A minibinder against a glycosyl hydrolase family 38 beta sandwich domain protein

The starting design is a 91-residue helical minibinder that rests on its target through its N-terminal loop and its fifth helix. The target is the glycosyl hydrolases family 38 C-terminal beta sandwich domain-containing protein from a Chloroflexota bacterium, possibly just one domain of it.

Target sequence: MSLVLCSSAHVVVDTIKQAEDGNGLIVRMYEAYGQRGPVTLAFARPIRRAILCNLIEENGEDLRTEGKSLTLSLTPYQLRSLRVELL

Starting binder sequence: SNFSGVTNTIKSAVRSKRYKEKKSEIKKEFKKGGISEKDIDDFLNDLEKAAGKDDLKKIDQTINNLVKKVKGLTPAKLLGLLADLVAIVQQ

The predicted pose of the binder on its target:
């Protein structure tokens, strides 16, 4: 079972699953309280690569990572889907 | 204030029997993260006290205070160490 910590009480990590193509984890999340700003996710293992993706798991922009953590900015009620490859 | 999303998880982790069994392993991971043994001991003692009192605001404050106290420690790095703590407890 994969562990994800989320720094913000105003962001909900909704889904953590293996990617359909077997390539990493899919993490789905949304901002729930009308707030804006950065949120940090931390995993139990170092991140090789983190990528914004769409709901059908097609890759978009790479995200910057810091060891086991990644930080992204959310706008009010924004939905995000990420592909996260762990070392 | 930057860790409000994890305070319940940390409370449950440090109150658990597994935490007491694995505390030395947790200290090793924090030490690898560049935090002095004194700062680790102070931090964990403060978390244990706050968790015992069900004081989520104090848990958040304790975590934020460590970031301020330890040079070179970022919130992202500390969140990663907290993930280590939780993962070790859940083994």
């Amino acid at each position: 079972m994969s562990l994800v910590l989320c720094s913000s009480a105003h962001v909900v990590v909704d889904t953590i699953k293996q990617a359909e193509d077997g390539n990493g984890l899919i993490v789905r999340m949304y901002e729930a309280y009308g707030q804006r700003g950065p949120v940090t996710l931390a995993f139990a293992r170092p991140i090789r690569r983190a990528i914004l993706c769409n709901l059908i798991e097609e890759n978009g922009e790479d995200l910057r990572t810091e060891g086991k953590s990644l930080t992204l900015s959310l706008t009010p009620y924004q939905l995000r889907s990420l592909r996260v490859e762990l070392l | 204030s930057n860790f409000s999303g994890v305070t319940n998880t940390i409370k449950s982790a440090v109150r658990s029997k597994r935490y007491k069994e694995k505390k030395s392993e947790i200290k090793k991971e924090f030490k690898k993260g560049g935090i002095s043994e004194k700062d680790i001991d102070d931090f964990l003692n403060d978390l244990e006290k706050a968790a015992g009192k069900d004081d989520l605001k104090k848990i958040d404050q304790t975590i934020n205070n460590l970031v301020k106290k330890v040079k070179g420690l970022t919130p992202a790095k500390l969140l990663g160490l907290l993930a280590d703590l939780v993962a070790i407890v859940q083994q």

Every effect reported here rests on how a structure prediction model rates the interface, so structures and outcomes alike are computed, not measured.

In the binder's loop, S4 and G5 form backbone-to-backbone hydrogen bonds with target S7, S4 also bonds to the backbone of target A9, and V6 lies against target L5. Just before helix 5, binder T74 hydrogen bonds to target E66. Within the helix, the A76 backbone bonds to target S69, L79 sits against target L5, T40, L41 and A42, A83 meets target L5 and A42, V86 meets target L3, and D84 pairs with target K68. All mutations are in the binder, and each variant is built on and compared with the current lead, the best design up to that point.

The first variant is D84S, which replaces the helix 5 aspartate that leans on target K68 and forms a salt bridge with it. It is predicted to bind better and becomes the current lead. The serine holds target K68 through a hydrogen bond. A small neutral side chain may cost less to strip of water than a carboxylate, while still giving the lysine a partner.

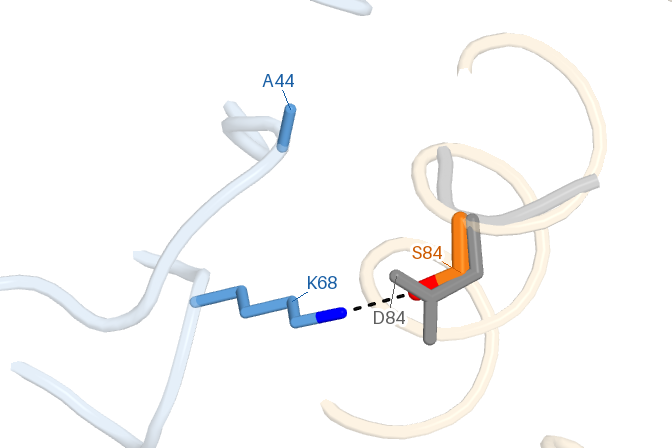
D84S beside target A44 and K68, with the old side chain in gray, the new one in orange and target residues in blue. These views use one predicted model apiece and draw its polar contacts as dashes; a bond that most other predictions lack is treated as absent in the text.

F3K puts a lysine in the N-terminal loop, where the phenylalanine only grazes target S7. The calculation strongly disfavors it, and the variant cannot be placed on the target with any certainty. So slight an original contact does not explain the loss, though the ring may help shape the loop.

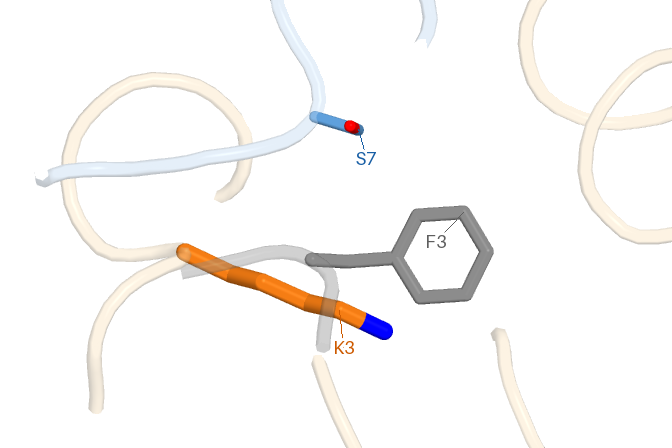
F3K with target S7.

Y19F removes the hydroxyl from a helix 2 tyrosine that has no consistent contact with the target. Predicted binding is about the same, and the mutation is not kept. The phenylalanine likewise stays out of the interface.

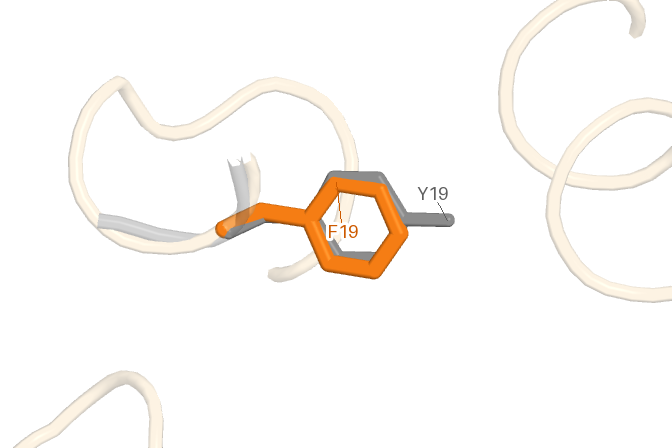
Y19F, with no target residue near enough to draw.

The next variant combines N2F, K58Q and K77R. Binder N2 in the loop brushes target S7, K58 in helix 4 has no lasting target contact, and K77 in helix 5 only just reaches target E66. Together the mutations are expected to enhance affinity, and all three join D84S in the current lead. F2 now lies against target S7 and T40, R77 rests on target E66, and Q58 remains uninvolved. Elsewhere, binder E29 gains a salt bridge to target K68, A83 reaches target F43, and S84 bonds to the backbone of target A44, while L79 loses target L41. The broad ring and the longer basic side chain are both plausible contributors, but this variant cannot separate the mutations.

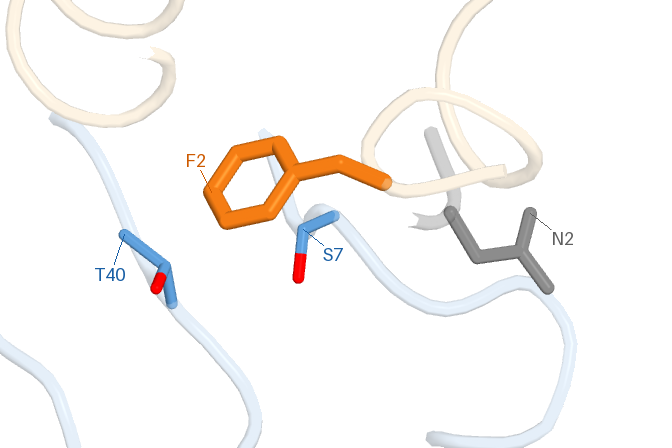
N2F with target S7 and T40.

F2W, L79Y and Q90M are tried together. In the current lead, F2 covers target S7 and T40, L79 nestles among target L5, S7, T40 and A42, and Q90 at the end of helix 5 makes no regular contact. This variant is expected to be a much weaker binder and is dropped. No reliable bound arrangement emerges. A bulky, hydroxyl-bearing tyrosine may fit the leucine's site poorly, although either other mutation could be responsible.

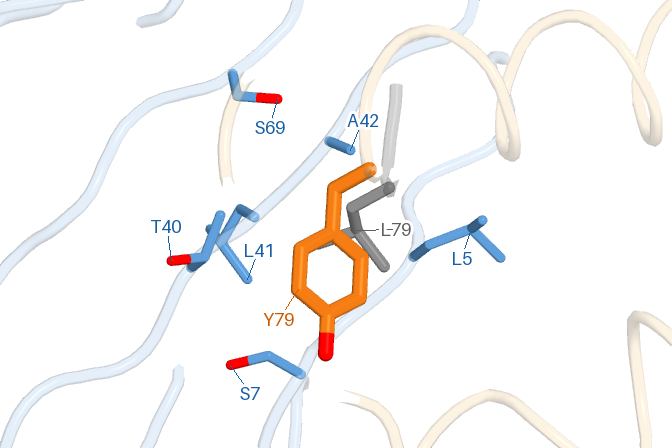
L79Y among target L5, S7, T40, L41, A42 and S69.

F2H exchanges the ring lying on target S7 and T40 for a smaller, more polar one. It is predicted to bind worse, so F2 stays. The histidine only skims target S7, and the links from binder E29 to target K68, L79 to target S7, and S84 to the target A44 backbone disappear. This suggests that the phenyl ring both covers its own patch and steadies the wider interface.

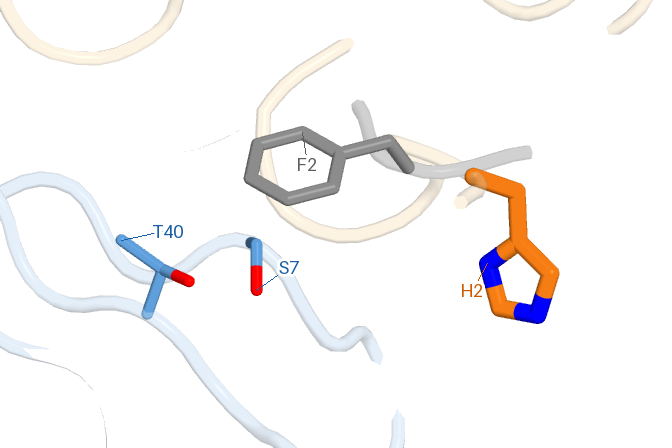
F2H with target S7 and T40.

Y19F is made again, now on the lead carrying N2F, K58Q and K77R, where the tyrosine still has no stable target contact. The calculation favors it, and it enters the current lead. F19 gains no contact, so the interface does not explain the result. Any benefit is presumably indirect and, given the earlier neutral outcome, may depend on the surrounding sequence.

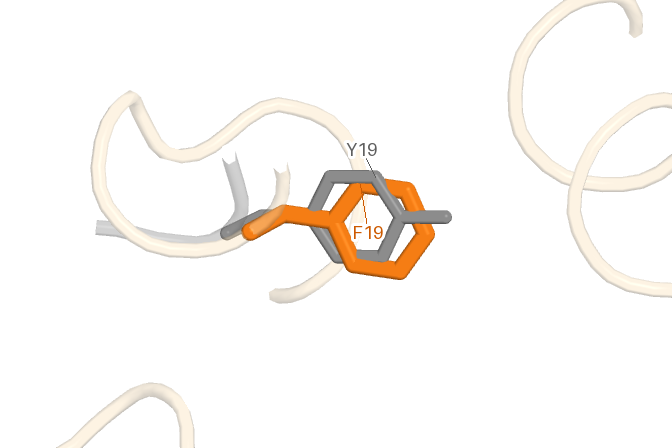
Y19F, with no target residue within drawing range.

Another variant carries F3H, S84Q and A87V. Binder F3 lightly touches target S7, S84 hydrogen bonds to target K68 and the A44 backbone, and A87 in helix 5 grazes target L3 and A44. The combination is predicted to bind far worse and is set aside. Its position on the target is uncertain. Glutamine may be too long to reproduce the serine's bonds, and the loss of F3 recalls F3K, but no single cause can be assigned.

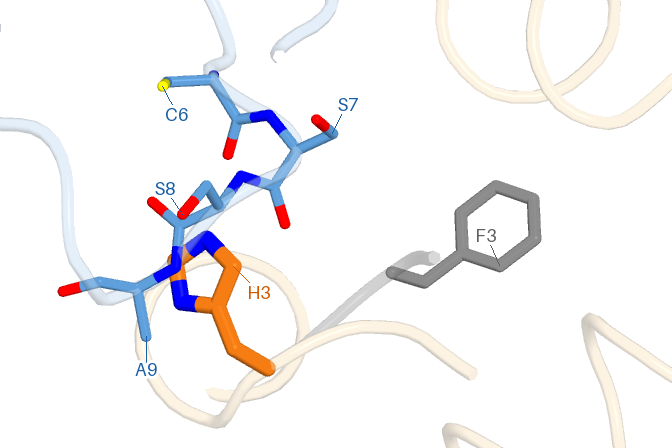
F3H, with the variant laid onto the earlier design's pose, beside target C6, S7, S8 and A9.

F2N returns the starting asparagine to the position whose ring contacts target S7 and T40. This is expected to reduce affinity, and the lead is unchanged. N2 keeps only a faint contact with target S7. Binder L79 regains target L41, A83 loses target F43, and S84 loses the target A44 backbone. These shifts undo several seen when F2 arrived, which supports a contribution from the phenylalanine itself in that triple variant.

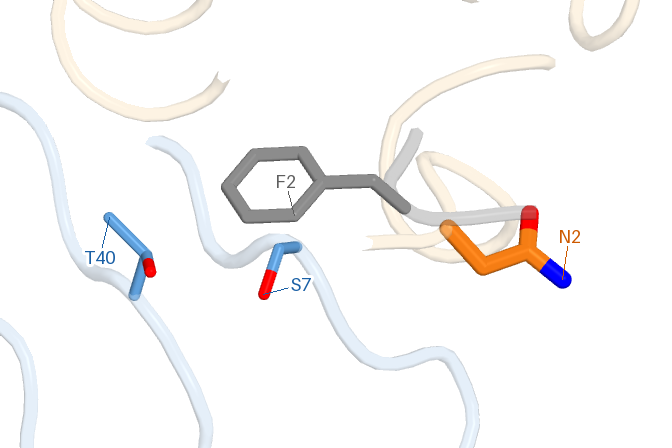
F2N with target S7 and T40.

F2S, G5Q and V86L alter the ring on target S7 and T40, the glycine whose backbone pairs with target S7, and the valine on target L3. The variant is heavily disfavored by the calculation and is not kept. S2 hardly reaches target S7, while Q5 lies along target S7, S8 and A9 without the backbone hydrogen bond. L86 contacts target L3 and L5, and binder A87 picks up target M1. The added side-chain contact apparently cannot make up for losing the ring and the backbone pairing, though their shares are unknown.

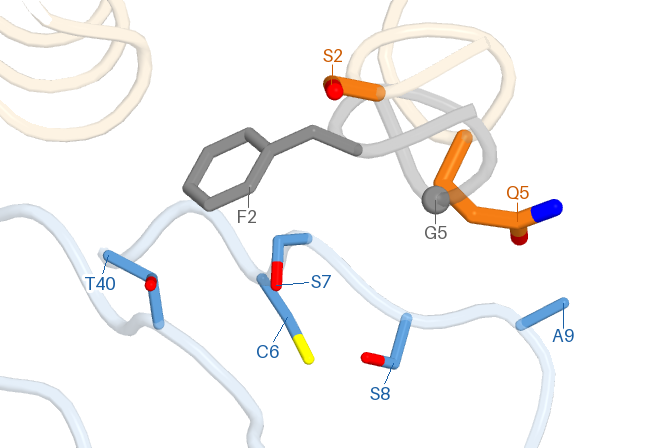
G5Q and F2S with target C6, S7, S8, A9 and T40.

A76L enlarges a helix 5 alanine whose backbone hydrogen bonds to target S69. A large drop in affinity is predicted, so the alanine remains. The leucine keeps that bond and presses against target E66 and S69, and binder T9 gains target L5, but binder T74 and R77 both lose target E66. The likely problem is that a bulky nonpolar group displaces the glutamate's polar partners.

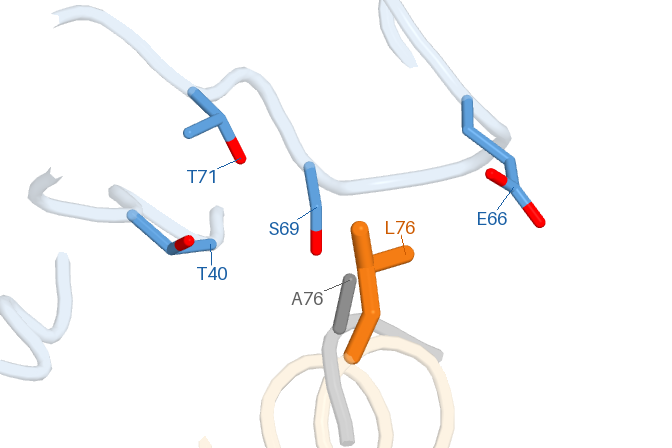
A76L with target T40, E66, S69 and T71.

F2P, F19Y and A76N come as a set. F2 rests on target S7 and T40, F19 is off the interface, and A76 makes its backbone bond to target S69. The result is expected to be a far weaker binder and is discarded. N76 retains the backbone bond and adds hydrogen bonds to target T40 and T71, P2 merely brushes target S7, and Y19 makes no steady contact. Binder L79 loses target L5, and V86 moves from target L3 to L5, suggesting a shifted helix. Each mutation alters a position where other variants support the lead's residue, so all three may contribute.

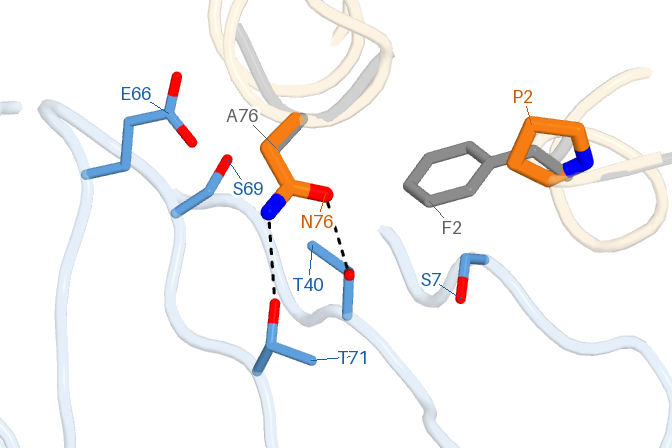
A76N and F2P with target S7, T40, E66, S69 and T71.

G80A adds a methyl group in helix 5, where the glycine sits at the edge of contact with target A42, F43, K68 and S69. It is predicted to bind worse and is not carried forward. A80 meets target K68 and binder S4 bonds to the target A9 backbone, but E29 loses target K68, T74 loses target E66, and A76 loses target S69. The absence of a side chain probably lets the helix settle close enough to make those polar contacts.

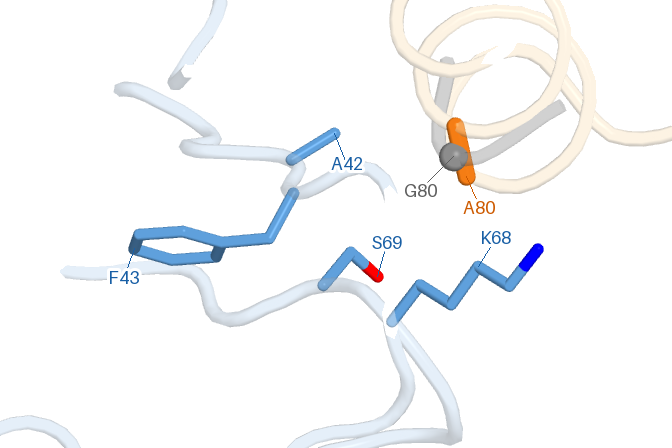
G80A with target A42, F43, K68 and S69.

F3M substitutes a flexible hydrophobic chain for the ring that skims target S7. It is expected to reduce affinity greatly, and F3 is retained. Methionine touches target S7 just as lightly. Binder L79 trades target S7 for L41, and S84 loses the target A44 backbone. These modest changes hardly account for the size of the effect. Taken with F3K, the result suggests a structural role for the ring that hydrophobicity alone cannot fill.

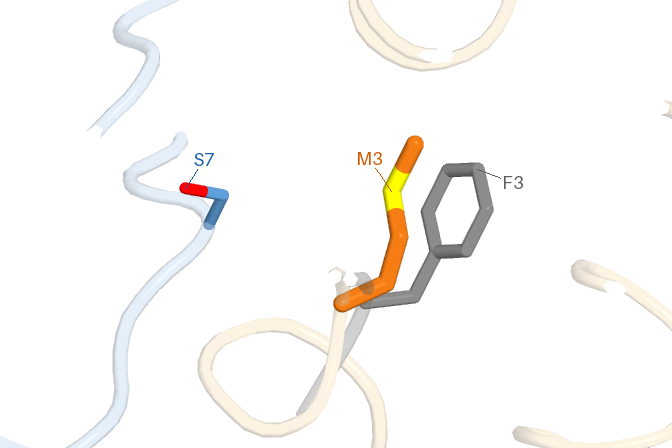
F3M with target S7.

A87L lengthens the helix 5 side chain that just reaches target L3 and A44. The calculation disfavors it, leaving the lead as it is. The leucine makes fuller contact with both residues, and binder S4 bonds to the target A9 backbone, but S84 loses its bond to the target A44 backbone. The extra bulk may prop this end of the helix away from the target.

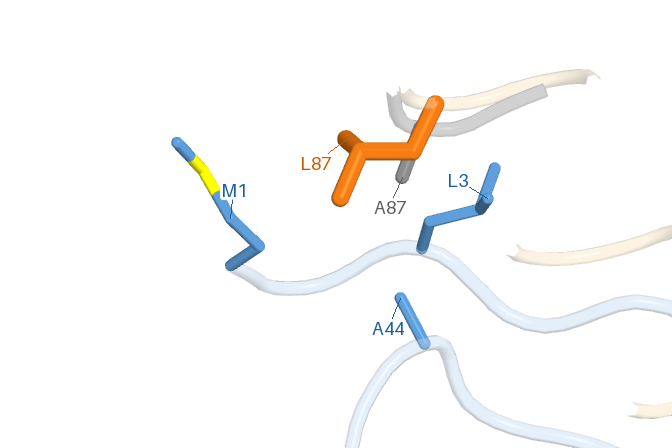
A87L with target M1, L3 and A44.

L79F, G80A and L82P all fall in helix 5. L79 contacts target L5, S7, T40 and A42, G80 lies close to target A42, F43, K68 and S69, and L82 grazes target L5. The variant is predicted to bind much worse and is not adopted. It has no dependable modelled position on the target. Proline tends to break a helix, G80A is already disfavored alone, and phenylalanine may crowd the leucine's site, so several causes are plausible.

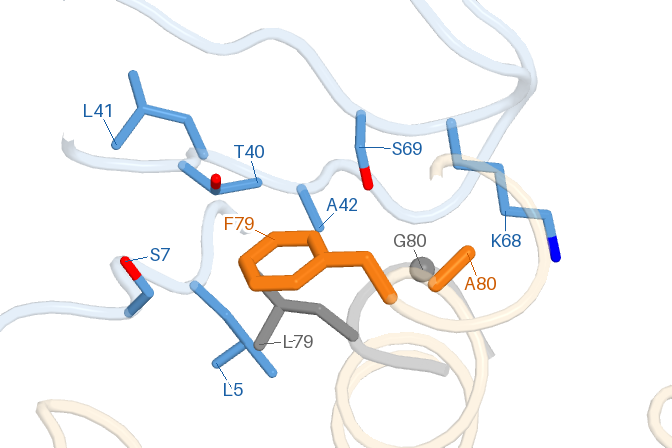
L79F and G80A with target L5, S7, T40, L41, A42, K68 and S69.

The best design overall is the lead formed when Y19F joins D84S, N2F, K58Q and K77R. It is predicted to bind far better than the starting design, and its interface is modelled with confidence.

Final binder sequence: SFFSGVTNTIKSAVRSKRFKEKKSEIKKEFKKGGISEKDIDDFLNDLEKAAGKDDLKQIDQTINNLVKKVKGLTPARLLGLLASLVAIVQQ

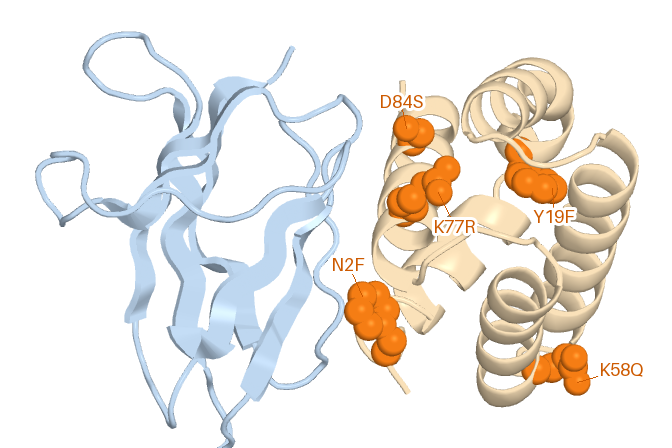
The whole final complex, with the target in pale blue, the binder in pale orange and the side chains that differ from the start as orange spheres.

Against this target, the predictions favor a nonpolar helix face, with binder L79, A83 and V86 covering the patch around target L3, L5, A42 and F43. Beside it, the preferred loop has phenylalanine at position 2 over target S7 and T40, G5 paired with the target S7 backbone, and V6 on target L5. Polar contacts complete the site: binder T74 and R77 meet target E66, the A76 backbone bonds to target S69, and E29 and a small neutral serine at position 84 share target K68. Phenylalanine is also favored at binder position 3 and, less consistently, at 19, for reasons the contacts do not reveal.

The predictions argue against replacing either loop phenylalanine or enlarging binder A76, G80 or A87, where bigger side chains gain local contact at the expense of existing interactions. Aromatic residues at position 79, glutamine at position 5 and proline within helix 5 also look unpromising, though they are tested only alongside other mutations.